User: The target is a DUF192 domain-containing protein from Planctomycetota.

Target sequence: MHPRFTILAIATAVACAACDSSALKDGGTWDTTIAGSPFHLTVSSSDPTRQRGLGAVTDIPKDGGMVFVFPDSAMRGFWMKDCVTDMDIIYLDPMGFVTAIHTMTKQPLRGADESQTTYEGRLKRYSSVTPAQYAIELRAGRANELKIKTSQKLPIDAAALKAAIR

Starting binder sequence: MDPNMPPPKDFEESLEQVEQGLKLLKEFLENAKTSDDLEDRIKAIKNSQKTLKQIEKQFPKLLKKAIEQIKKEKQ

Model: All structures and outcomes here come from computation, not from experiment.

User: Does replacing the binder's Glu13 with Phe leave less predicted affinity than the starting design, our first reference?

Model: Yes, it retains less. Glu13, in the first helix, only grazes target Arg125, and Phe merely brushes Arg125 and Ser127. Meanwhile, binder Met5 loses its packing against target Met75, Arg76 and Ser127. The ring seems to gain little while unsettling the N-terminal loop.

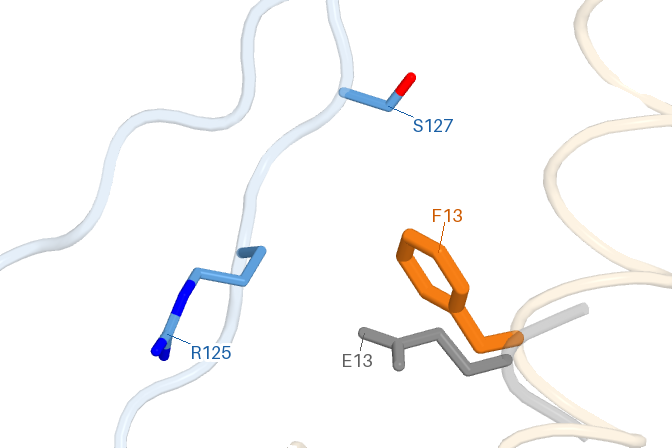
Glu13 to Phe near Arg125 and Ser127, with the old side chain gray, the new one orange and target residues blue. Each close-up shows one of several predicted models, with close polar atoms joined by dashes; the text goes by what most predictions agree on, which may be fewer bonds.

User: Is the variant with Glu13 to Arg and Phe28 to Arg expected to keep, gain or lose binding?

Model: It is likely to lose a great deal, and no reliable pose emerges. Phe28, in the first helix, rests on target Phe97 and Ser151, where a charged side chain may fit poorly. Arg13 could also repel target Arg125, so neither replacement can be singled out.

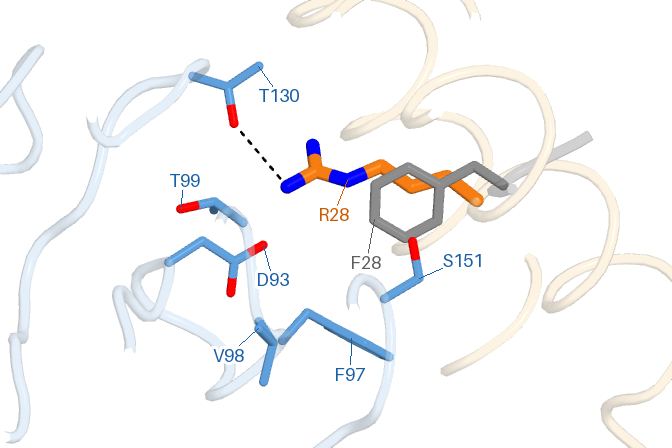
Phe28 to Arg, with target Phe97, Thr99 and Ser151.

User: Does Leu24 to His impair binding?

Model: Yes, predicted binding is badly impaired. Leu24, midway along the first helix, nestles against target Thr99, Val129 and Ser151. His keeps Val129 but trades the others for Ala100 and a hydrogen bond to the Ile101 backbone. That bond apparently cannot make up for leucine's nonpolar fit.

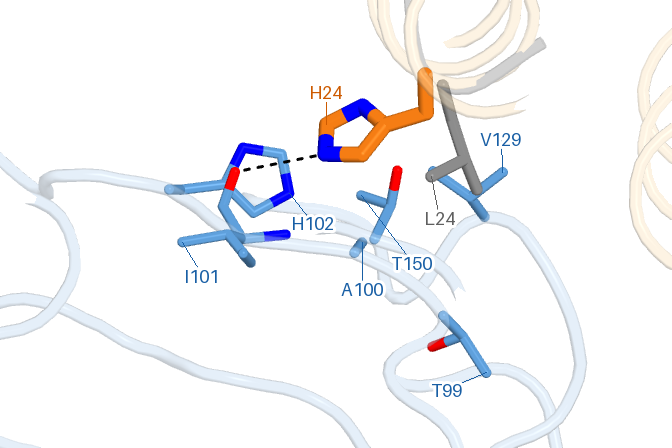
Leu24 to His near target Thr99, Ala100, Ile101 and Val129, with the old binder laid onto the new pose.

User: Is Leu24 to Tyr with Glu27 to Arg an upgrade?

Model: No, it is a steep predicted downgrade, without a dependable pose. Tyr may be too bulky for leucine's place, while Arg may disrupt the hydrogen bond from Glu27 to target Thr150. Either could be responsible.

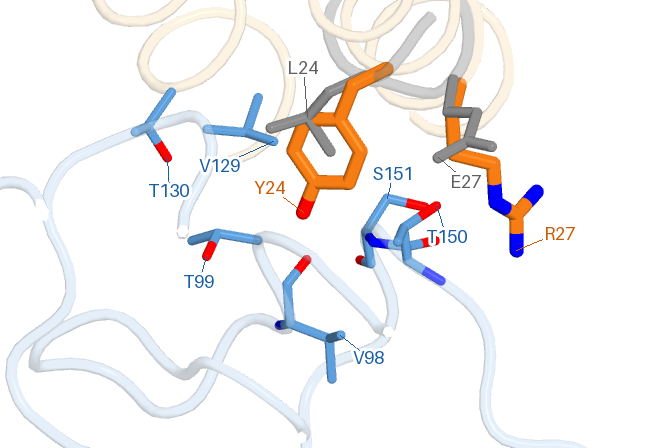
Leu24 to Tyr and Glu27 to Arg on the earlier pose, near target Thr99, Val129 and Thr150.

User: If Asp2 to Asn and Lys43 to Arg were the only differences, would binding remain the same?

Model: Yes, it is predicted to stay about level, so the reference stands. Asp2 skims target Arg76 and Gly77, whereas Asn leans on Trp79, and binder Met1 picks up target Gln51, Gly53 and Glu137. In the second helix, Arg43 behaves like Lys, touching target Phe97 and keeping a positive charge near target Lys153.

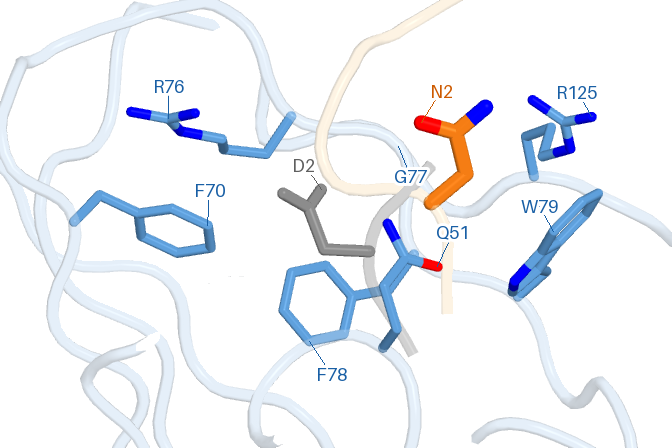
Asp2 to Asn, with target Arg76, Gly77 and Trp79.

User: Is Leu24 to Met bad news for binding?

Model: Yes, predicted binding suffers heavily, and the binder has no convincing placement. Met is also nonpolar, but longer and unbranched. This suggests that the site by target Thr99 and Val129 selects for shape as well as hydrophobicity.

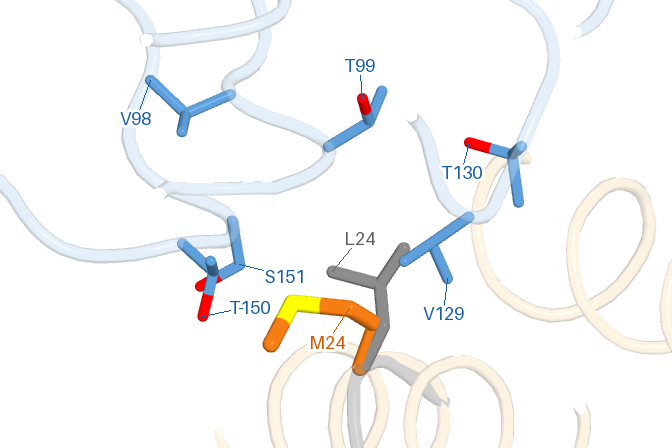
Leu24 to Met on the earlier pose, near target Thr99, Val129 and Ser151.

User: Does the Phe28 to Thr variant retain less affinity than the reference?

Model: Yes, far less is predicted, with no trustworthy pose. Small, polar Thr probably cannot cover target Phe97 and Ser151 as the ring does, and its branching near the backbone suits a helix less well.

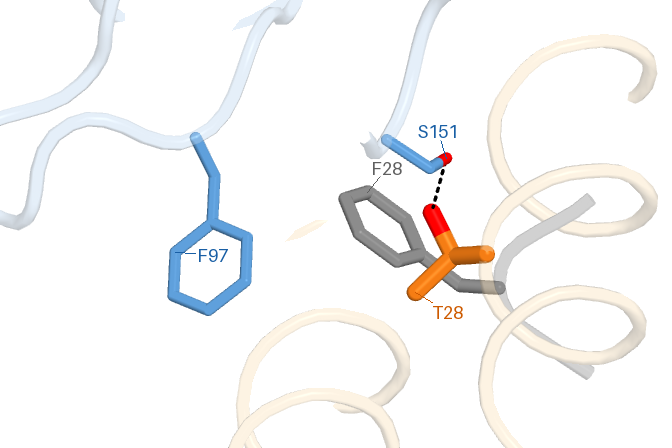
Phe28 to Thr, with target Phe97 and Ser151.

User: Should Pro3 to Lys with Leu24 to Glu keep, gain or lose binding?

Model: It is expected to lose much of it, and the pose is uncertain. Pro3 hardly reaches target Arg125, while Leu24 is well packed. Burying a charge beside target Val129 is a plausible cause, though Lys3 may contribute.

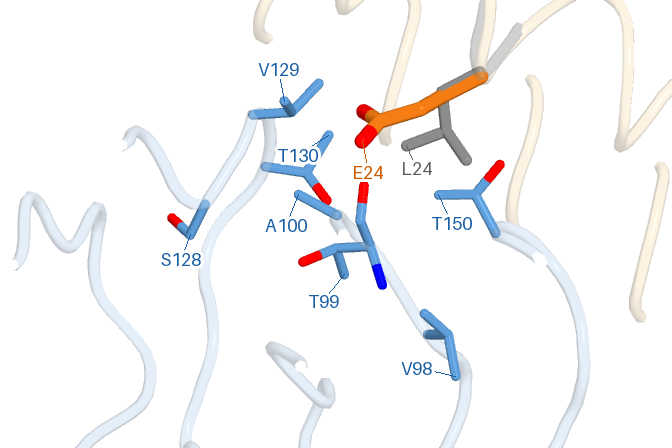
Leu24 to Glu on the earlier pose, near target Thr99, Val129 and Thr150.

User: Do Pro3 to Gln and Phe28 to Tyr impair binding?

Model: No, they improve predicted binding, and this variant becomes the reference. Where Pro3 only grazed target Arg125, Gln lies against Arg50, Phe70 and Phe78, hydrogen bonds to the Arg50 backbone and pairs its own backbone with Gly77. Binder Asn4 gains a hydrogen bond to target Arg76, and binder Met5 a backbone one to target Met75. Tyr28 keeps target Ser151 but lets go of Phe97. The contacts point to the loop, though this pair alone cannot assign credit.

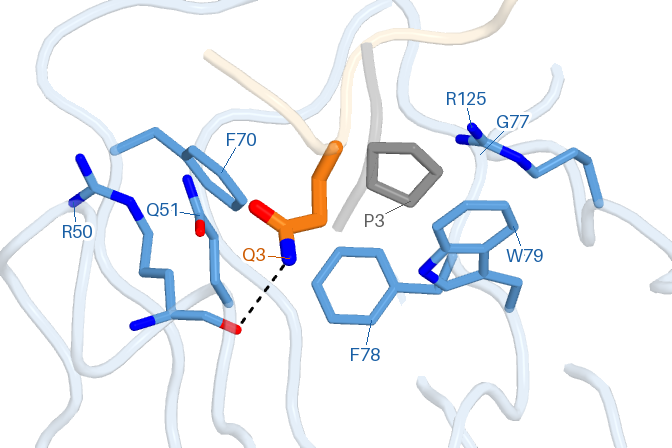
Pro3 to Gln, with target Arg50, Phe70, Gly77 and Phe78.

User: Is Gln54 to Glu an upgrade over this reference?

Model: No, it is predicted to be a sideways move and is not kept. Gln54, in the second helix, touches target Met75 and Thr130. Similarly sized Glu keeps both and adds Pro131, while binder Lys23 gains a hydrogen bond to target Thr150. This spot seems to tolerate the charge.

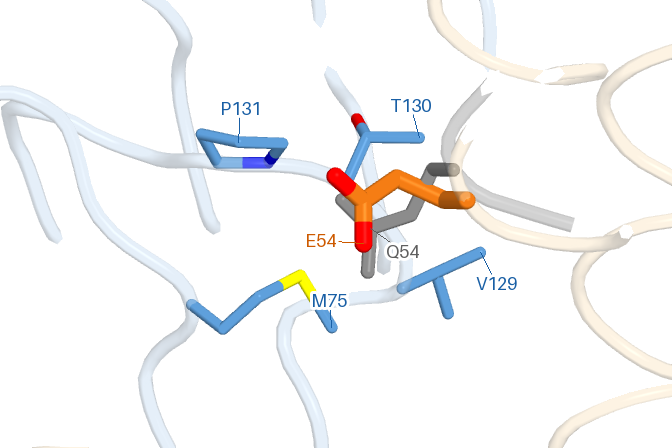
Gln54 to Glu, with target Met75, Thr130 and Pro131.

User: With only Leu24 to Ile and Tyr28 to Phe changed, would binding remain the same?

Model: No, it would fall sharply in the prediction, and the binder shifts. Ile keeps target Val129 but swaps Thr99 and Ser151 for Ala100 and Thr150. Phe28 touches target Thr150 and Ser151, and binder Asn31 loses its hydrogen bond to Ser151. The starting design accommodates Phe28, so isoleucine's different branching is the likelier cause, though it is not isolated.

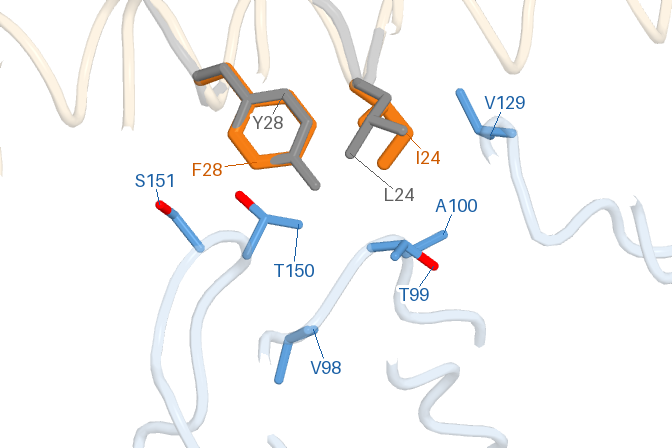
Leu24 to Ile and Tyr28 to Phe near target Thr99, Val129 and Ser151, with the old binder laid onto the new pose.

User: Is Gly21 to Glu bad news for binding?

Model: Yes, predicted binding drops steeply. Both residues only skim target Val129 from the first helix, so the direct contacts explain little. Binder Gln17 and Gln54 gain hydrogen bonds to the Val129 backbone, but Gln3 loses target Arg50 and Phe78. The added side chain may reseat the helices at the loop's expense.

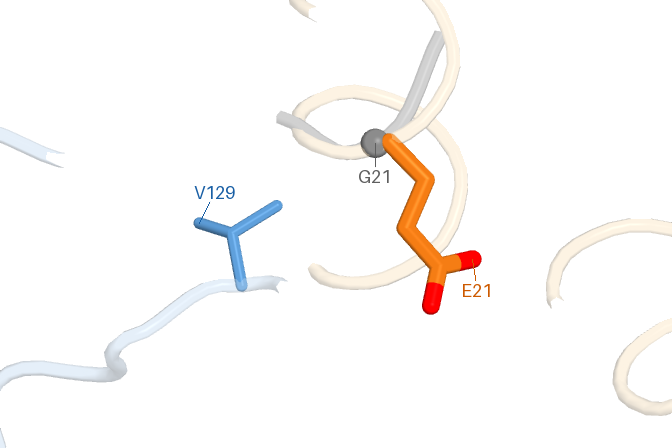
Gly21 to Glu beside target Val129.

User: Does the variant with Tyr28 to Leu and Gln49 to Ala retain less affinity?

Model: Yes, much less is expected, and no credible pose is found. Binder Gln49 has no steady contact with the target, whereas Tyr28 rests on target Ser151. Losing the ring is the more likely explanation, although an effect of Ala49 cannot be excluded.

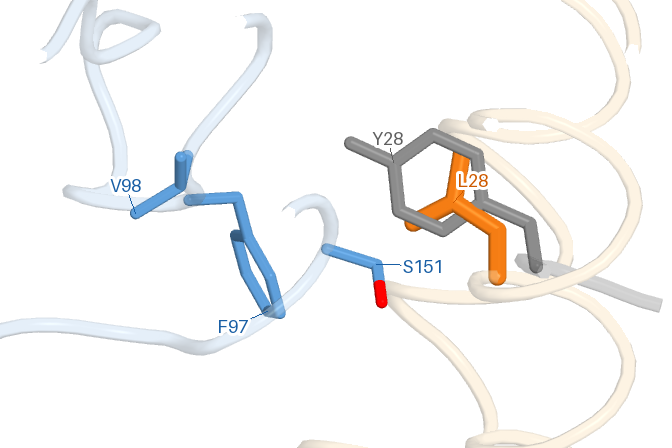
Tyr28 to Leu, with target Phe97, Val98 and Ser151.

User: Is Arg41 to Tyr expected to keep, gain or lose binding?

Model: It is likely to gain, and it becomes the reference. Arg41, in the second helix, has no lasting target contact, but Tyr packs against target Phe97, which binder Tyr28 now reaches too. Binder Asp37 forms a salt bridge with target Lys153, and binder Asp40 meets target Met95. Enclosing Phe97 with rings, and removing a positive charge from this region, seems to outweigh binder Lys9 and Glu16 losing their bonds to target Gly121, Leu123 and Lys124.

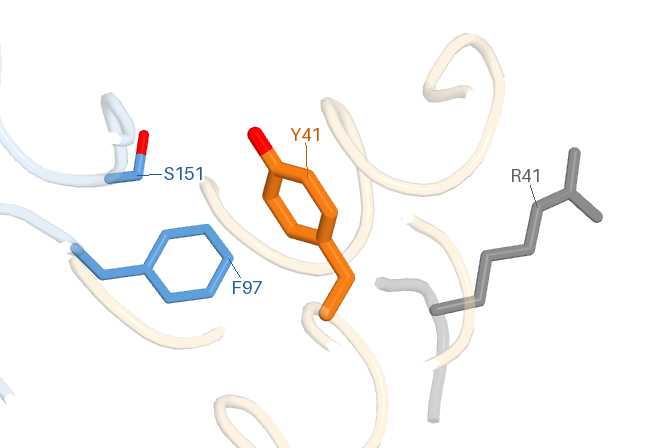
Arg41 to Tyr near target Phe97 and Ser151, with the old binder laid onto the new pose.

User: Does Gln3 to Pro impair binding?

Model: Yes, predicted binding is impaired. Pro rests on target Arg125, giving up Arg50, Phe70, Gly77 and Phe78, and binder Asn4 loses its hydrogen bond to target Arg76. Binder Met1 newly touches target Gln51, but this does not compensate. Proline has neither a backbone NH nor a side-chain amide to offer, and this lone replacement supports a real role for Gln3.

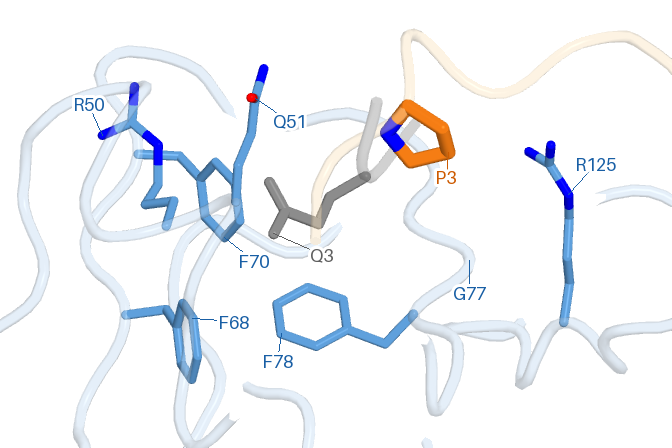
Gln3 to Pro, with target Arg50, Phe70, Phe78 and Arg125.

User: Which design is best overall?

Model: The one carrying Pro3 to Gln, Phe28 to Tyr and Arg41 to Tyr. It is predicted to bind far better than the starting design, with a confidently modelled interface.

Final binder sequence: MDQNMPPPKDFEESLEQVEQGLKLLKEYLENAKTSDDLEDYIKAIKNSQKTLKQIEKQFPKLLKKAIEQIKKEKQ

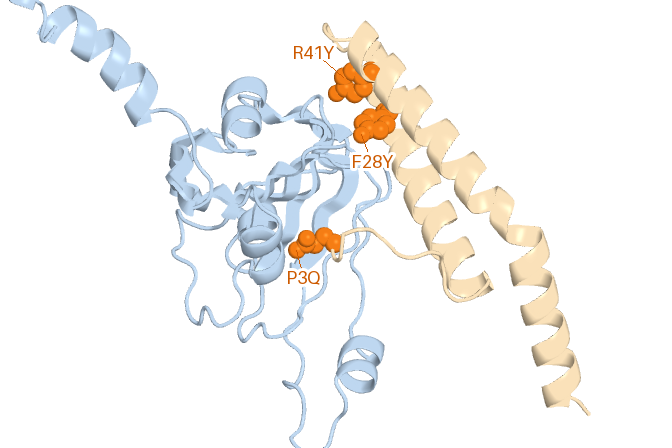
The final complex, with the target pale blue, the binder pale orange and side chains that differ from the start as orange spheres.

User: What does this target want from a binder?

Model: The predictions favor an N-terminal loop that hydrogen bonds along target Met75 to Gly77, with binder Gln3 reaching target Arg50, Phe70 and Phe78, and Asn4 and Met5 supporting it.

In the binder's first helix, they favor Leu24 against target Thr99 and Val129, Gly at 21 and an aromatic ring at 28. Polar Glu27 and Asn31 hydrogen bond to target Thr150 and Ser151. Around the start of the second helix, binder Tyr41 joins Tyr28 on target Phe97, while acidic Asp37 and Asp40 pair with target Lys153.

The predictions argue against Pro at binder position 3, Phe at 13, Glu at 21 and losing the ring at 28. Above all, they favor leaving Leu24 alone, since every variant that replaces it fares far worse, even with a similar nonpolar residue.